Side-chain replacements in a nanobody against a Burkholderia transcriptional regulator

The target is a transcriptional regulator from Burkholderia, or possibly one domain of it: MDAMAFWKAVGSKKVVEVCDAAETTFPYFKHIAHGRKRPSYDLAKKLSEHGTRITGQTMDIITLLEGPKRGAA

The starting nanobody, numbered sequentially along its chain, is: AVQLQASGGGFVQPGGSLRLSCAASGFTSNEGRRGWFRQAPGKEREFVSYIFLYFDETYYADSVKGRFTISRDNSKNTVYLQMNSLRAEDTATYYCAKLTYLGGVVRVSNAQYWGQGTQVTVSS

Predicted complex (target, then binder):
């Protein structure tokens, strides 16, 4: 799933826990989810791995790197 | 480098108060859990309190509830432990820590990073 779908599925509290484990911030994750910024491969990998470990829901690494399909900013 | 610096320990009479500080540096994120453990001589290190910084959510060991208050100053990247109504059994070395994700009960193994200890001595 993409970052926005993950956020909607698990809620902000779980996303903050995943961000802390991935050594990033919730504000930066929000930029990723809205397509304003793209993570590095290393960050995308950490987000996917810790997201799955903590929540059981998986963010696809390729989708994180490519960003969401075109939509409102 | 990641660092946590605890300060504010000292000597106090029973019923007194102290405020501990934990200054943090080198962290990429200031949104996770920061907290306090303590270790009395001859005892194992035990959990005291944490704050989940992003949500301002606090948690206390039963032995300190109602007497200790954890807080933070985001501008100084500092967490505080206000200790009131101190007792002799609160005598310990107090350690600041950053905690990982908790799957259940708070344990020493949940600490990713430790600060140096600060001594608190409660005696007549």

Every structure, and every gain, loss or lack of change in binding, is a computed estimate and not a measurement.

Is the S29P mutant expected to keep, gain or lose binding? It is likely to lose a great deal. S29, in the binder's CDR1, only grazes target T24 and T25, yet the mutant cannot be placed reliably on the target. Such light contacts do not explain the loss, though proline may distort the loop.

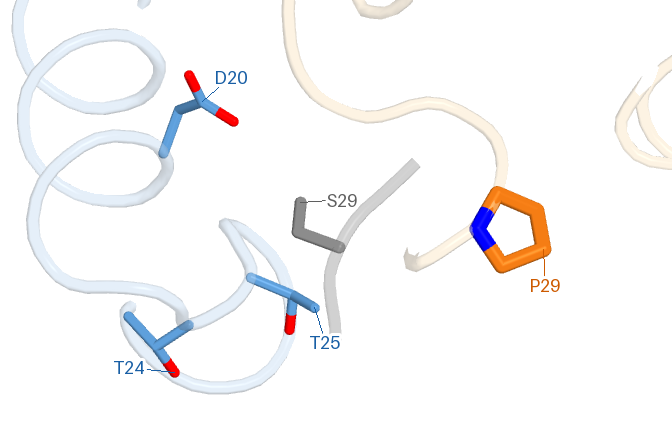
S29P is laid onto the starting pose, with the old side chain gray, the new one orange and target D20, T24 and T25 blue. These views use one predicted model apiece and draw its polar contacts as dashes; the text goes by what most predictions agree on, which may be fewer bonds.

If I introduce T28S/Y54H/F55I/K98N, does binding go down? Yes, it is predicted to drop sharply. In the starting design, T28 lightly touches target E23 and T25, Y54 and F55 in CDR2 cover target K13, V16 and F26 between them, and K98 in CDR3 pairs with target D20. The mutant has no dependable pose, and no single replacement can be blamed.

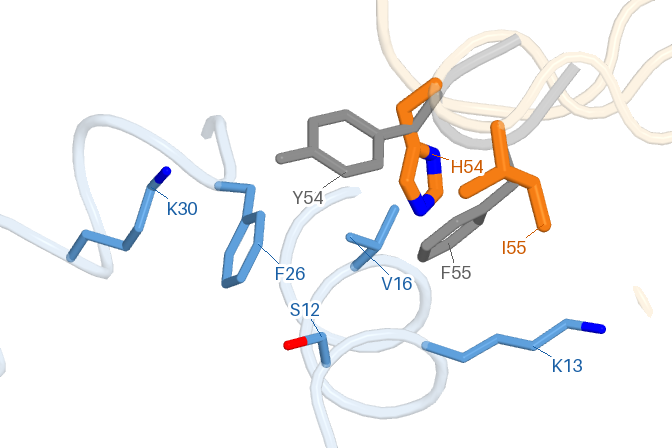
Y54H and F55I are laid onto the starting pose near target K13, V16 and F26.

If you try E31T/F52W, what outcome would you anticipate? An improvement is predicted, and this mutant becomes the current lead. T31 stays against target T25 but loses E31's hydrogen bond to the target F26 backbone. W52 keeps phenylalanine's contacts with target V16 and E17, reaches K13, and offers a ring NH that bonds to target D20. Binder K98 loses its salt bridge to D20, while the binder's G32 backbone bonds there and its Y113 bonds to target E23. Tryptophan plausibly contributes, but neither replacement is tested alone.

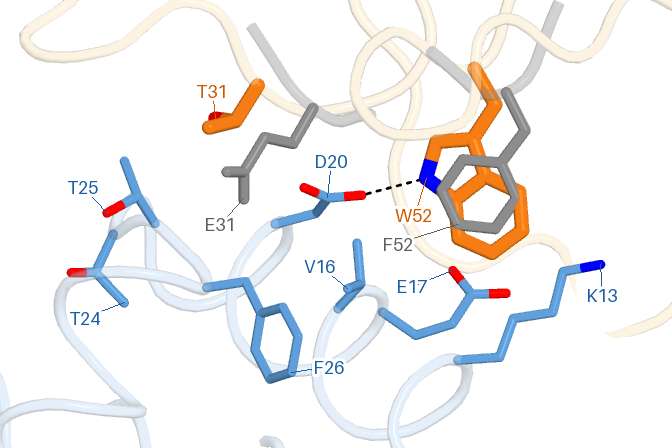
F52W and E31T are shown with target K13, V16, E17, D20, T25 and F26.

Would you expect S29F/T31F to help the binder engage the target? No, it should hinder engagement. F29 loses serine's faint contacts with target E23 to T25, while F31 spreads from target T25 onto F26 and P27. Binder K98 regains its salt bridge with target D20, but W52 loses its bond there, so the added bulk may unsettle the fit.

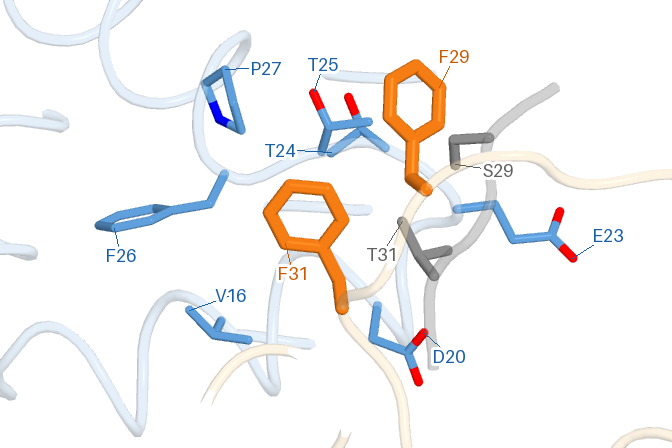
T31F and S29F are shown beside target E23 through P27.

What is the verdict on Q112K? Neutral, with predicted binding about the same, so it is not kept. Q112 in CDR3 brushes target A21 and E23, and the lysine finds no lasting partner despite the nearby acid.

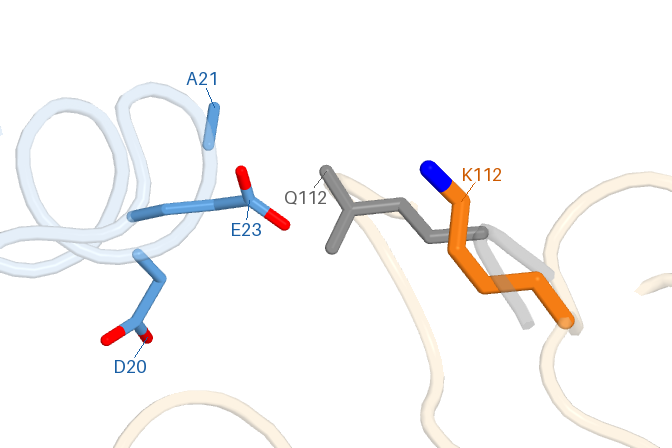
Q112K is shown near target D20, A21 and E23.

Should S29I/W52S/T100I/Y101F keep, gain or lose binding? It is likely to lose heavily. I29 rests on target T24 and T25, and I100 on A21, more firmly than their predecessors. However, S52 holds none of tryptophan's contacts, and F101 keeps target E17 but loses I54. The pose shifts, pulling binder T31 off target T25 and binder Y54 off F26. Losing the large ring at 52 is a plausible cause, though not an isolated one.

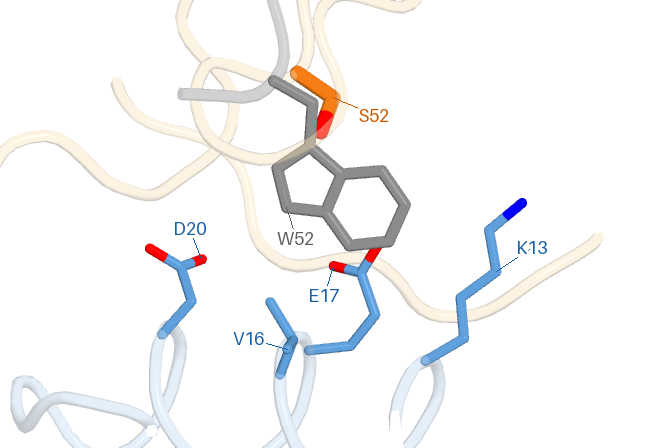
W52S is shown with target K13, V16, E17 and D20.

If I introduce F55Q, does binding go down? Yes, predicted binding drops. F55 lies against target K13 and V16, whereas glutamine holds neither. The valine and the hydrocarbon stem of the lysine appear to suit a nonpolar ring better than a flexible amide.

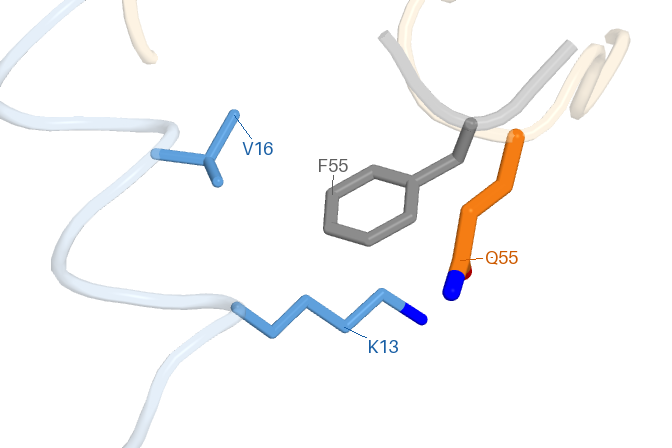
F55Q is shown with target K13 and V16.

What would you anticipate from G32K? A steep decline is predicted, with no reliable pose. The backbone of G32 hydrogen-bonds to target D20, and so close an approach probably leaves little room for a long side chain, even one of complementary charge.

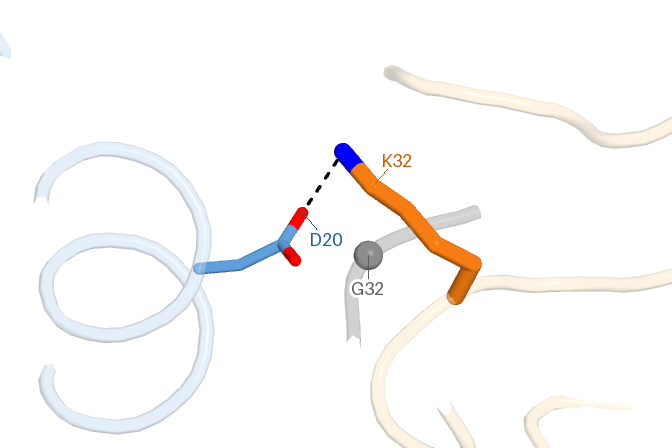
G32K is shown with target D20.

Would you expect S29F/T31F/T100D/N110D to help? No, it should hinder binding. F29 again loses serine's light contacts, position 31 trades target T25 for E23, and position 110 has no steady contact either way. Where T100 only skims target D20 and A21, D100 sits against A21 and forms a salt bridge with target R53. That new charge pair is not enough to carry the combination.

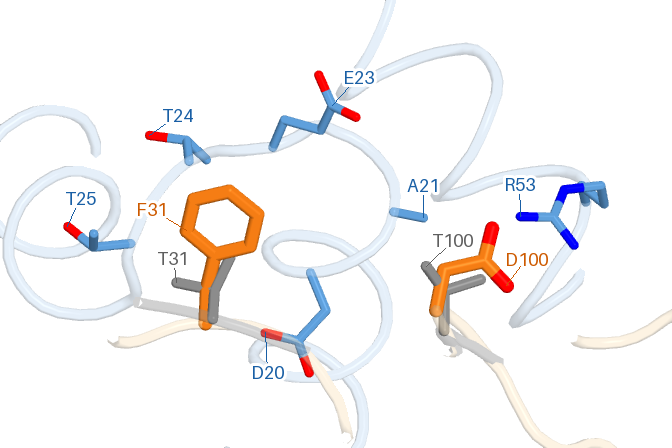
T31F and T100D are shown with target A21, E23, T25 and R53.

What is the verdict on T31S/R34I/L102I/Q112K? Favorable: predicted binding improves, and all four replacements enter the current lead. S31 exchanges threonine's contact with target T25 for a hydrogen bond to the T24 backbone. I34, like the arginine, has no steady contact, and I102 newly grazes target E17. K112 now forms a salt bridge with target E23. Binder T100 gains a backbone-to-backbone bond with target A21 and contact with E23, binder Y101 reaches target R53, and binder R33 loses its salt bridge to E17. Since Q112K alone is neutral, any benefit from it seems to depend on its companions.

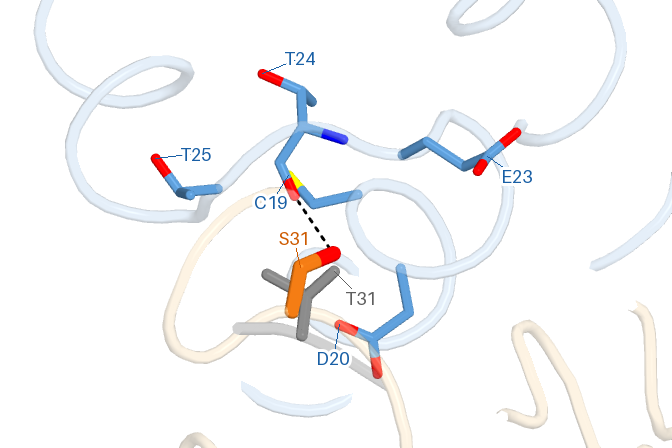
T31S is shown with target D20, E23, T24 and T25.

Is S31Q/Y54I/F55Y/Y101F expected to keep, gain or lose binding? A large loss is likely, and no trustworthy pose emerges. The mutant replaces the serine bonded to target T24 and alters three rings: Y54 on target V16 and F26, F55 on K13 and V16, and Y101 on E17, R53 and I54. Their separate costs cannot be told apart.

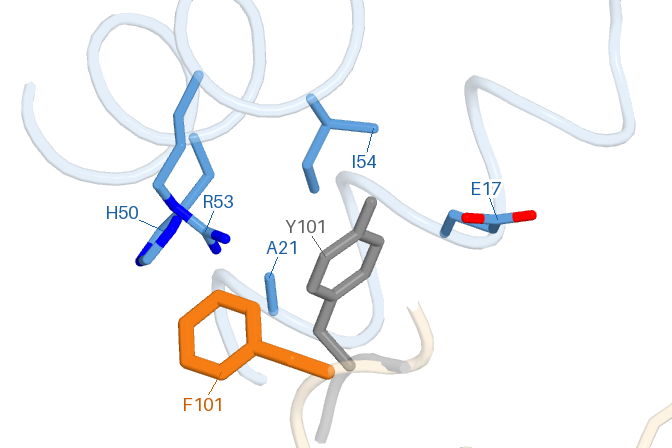
Y101F is laid onto the earlier pose near target E17, R53 and I54.

If I introduce I34R/R107S, does binding go down? Yes, it is predicted to fall, although neither position holds the target before or after. Binder R33 regains target E17, while binder T100 loses A21 and E23 and binder Y101 loses R53. This reverses several changes that accompany R34I, suggesting that I34 helps position CDR3 indirectly, though R107S may also matter.

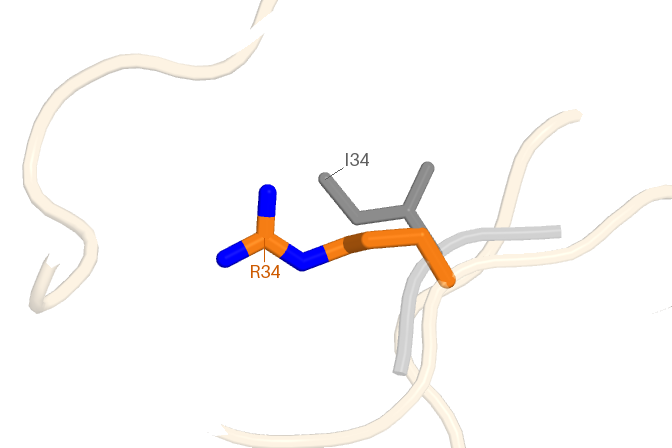
I34R is shown with no target residue close enough to draw.

If you try S31D/K112E, what would you anticipate? A severe decline in predicted binding, with no settled pose. In the current lead, S31 bonds to the target T24 backbone and K112 pairs with target E23. The mutant brings two acids toward a surface already bearing D20 and E23, so repulsion is a reasonable inference.

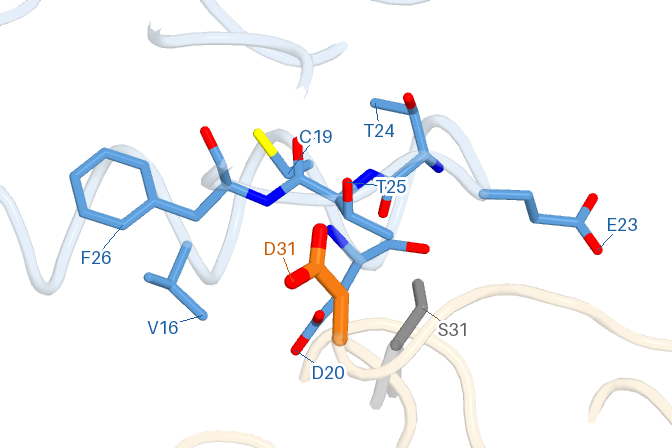
S31D is laid onto the earlier pose near target D20, E23 and T24.

Would you expect G103T to help the binder engage? No, it should hinder engagement. Neither residue contacts the target steadily, but binder T100 loses its hold on target A21 and E23, even as binder R33 recovers E17. Glycine may permit a CDR3 shape that branched threonine resists.

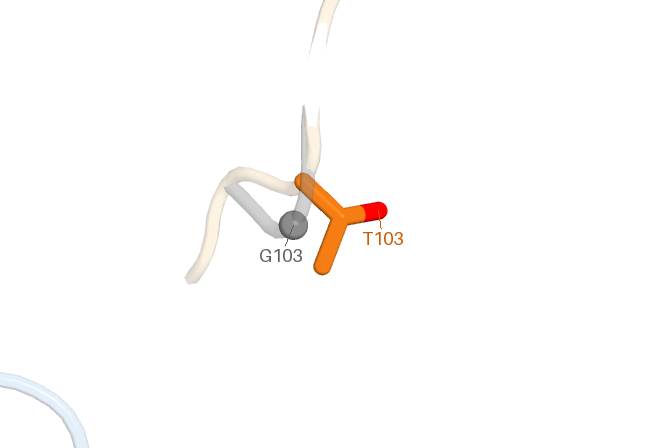
G103T is shown with no target residue within drawing range.

What is the verdict on T28R/S31G/G32H/Y54V? Strongly unfavorable, with far weaker predicted binding and no credible pose. In the current lead, T28 lies on target T24 and T25 and bonds to the E23 backbone, S31 and G32 bond to target T24 and D20, and Y54 covers target V16 and F26. Crowding at 32 would agree with G32K, but any of the four could contribute.

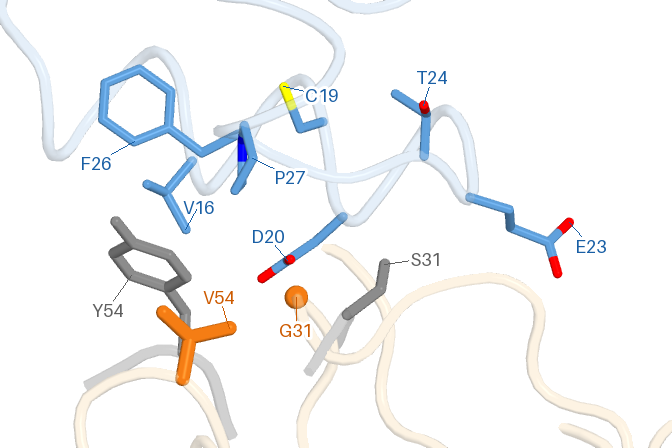
S31G and Y54V are laid onto the earlier pose near target V16, D20, T24 and F26.

Should T28P keep, gain or lose binding? It is likely to gain, and it joins the current lead. Proline gives up threonine's hydrogen bond to the target E23 backbone and only brushes E23, T24 and T25, while binder R33 regains its salt bridge with target E17. That bridge also returns in poorer mutants, so contacts alone do not explain the gain. Proline may steady CDR1 at this position.

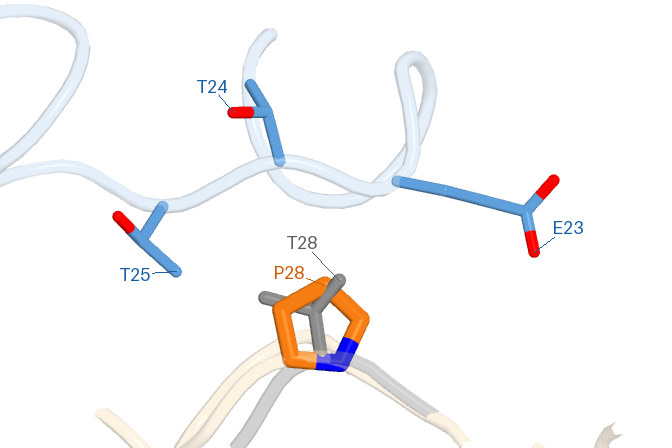
T28P is shown with target E23, T24 and T25.

If I introduce Y54L/Y101L, does binding go down? Yes, predicted binding plunges, and the mutant cannot be placed with confidence. Y54 covers target V16 and F26, and Y101 lies against target R53 and I54. Leucine is hydrophobic too, so at least one site seems to need tyrosine's reach, flat ring or hydroxyl.

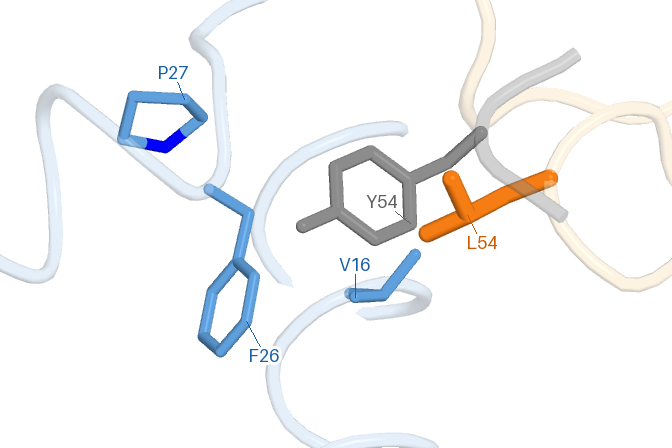
Y54L is shown with target V16, F26 and P27.

What outcome would you anticipate for S31E/W52F? A large decline is predicted, without a reliable pose, even though both are starting residues. Phenylalanine cannot make W52's hydrogen bond to target D20, and glutamate puts a longer, acidic side chain where S31 bonds to the target T24 backbone. Either could be costly.

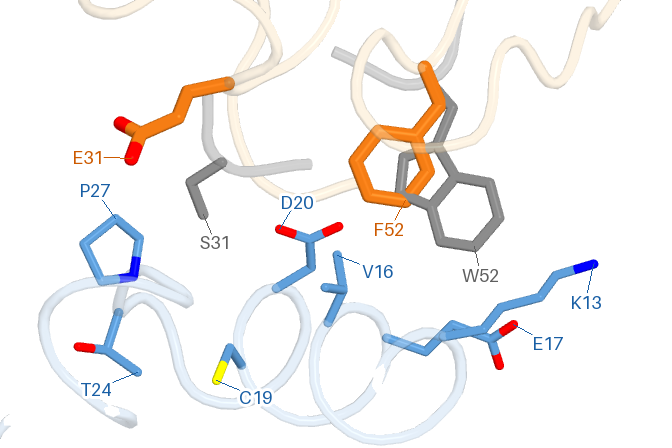
W52F and S31E are shown with target K13, V16, E17, D20 and T24.

Would you expect S31F/Y101E to help? No, it should hinder binding greatly. F31 leans on target T25 in place of serine's bond to T24. E101 keeps tyrosine's contact with target I54, touches E17 and turns the R53 contact into a salt bridge. However, binder T100 loses target A21 and E23, and binder K112 no longer lies against E23, which may outweigh the new bridge.

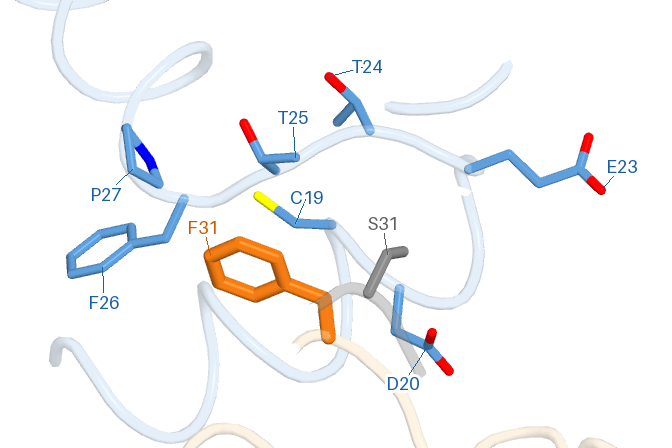
S31F is shown with target T24, T25 and F26.

The best design overall carries T28P/E31S/R34I/F52W/L102I/Q112K and is predicted to bind far better than the start, with a confidently modelled interface: AVQLQASGGGFVQPGGSLRLSCAASGFPSNSGRIGWFRQAPGKEREFVSYIWLYFDETYYADSVKGRFTISRDNSKNTVYLQMNSLRAEDTATYYCAKLTYIGGVVRVSNAKYWGQGTQVTVSS

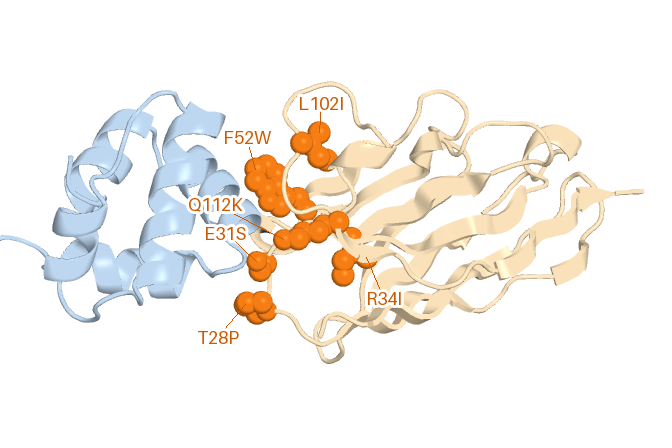
The whole complex is shown with the target pale blue, the binder pale orange and the side chains that differ from the start as orange spheres.

The predictions favor a binder that covers the target's nonpolar patches with aromatic rings: W52, Y54 and F55 around target K13, V16 and F26, and Y101 against target R53 and I54. They also favor polar partners for the target's charges. Binder W52 and the G32 backbone bond to D20, binder K112 and Y113 meet E23, binder R33 pairs with E17, and binder E57 pairs with K13. A small hydroxyl side chain at binder position 31 and the backbone of T100 bond to the target's backbone at T24 and A21. Binder P28, G103 and probably I34 appear to help through loop shape.

The predictions disfavor proline at binder position 29, a large side chain at 32, glutamine at 55 and threonine at 103. Combined replacements also argue, less specifically, against shrinking the aromatic residues, adding bulk at 31, or placing acids at 31 and 112. Neither mutant that gains a salt bridge to target R53 comes out ahead, so a new charge pair should be weighed against the fit of the whole interface.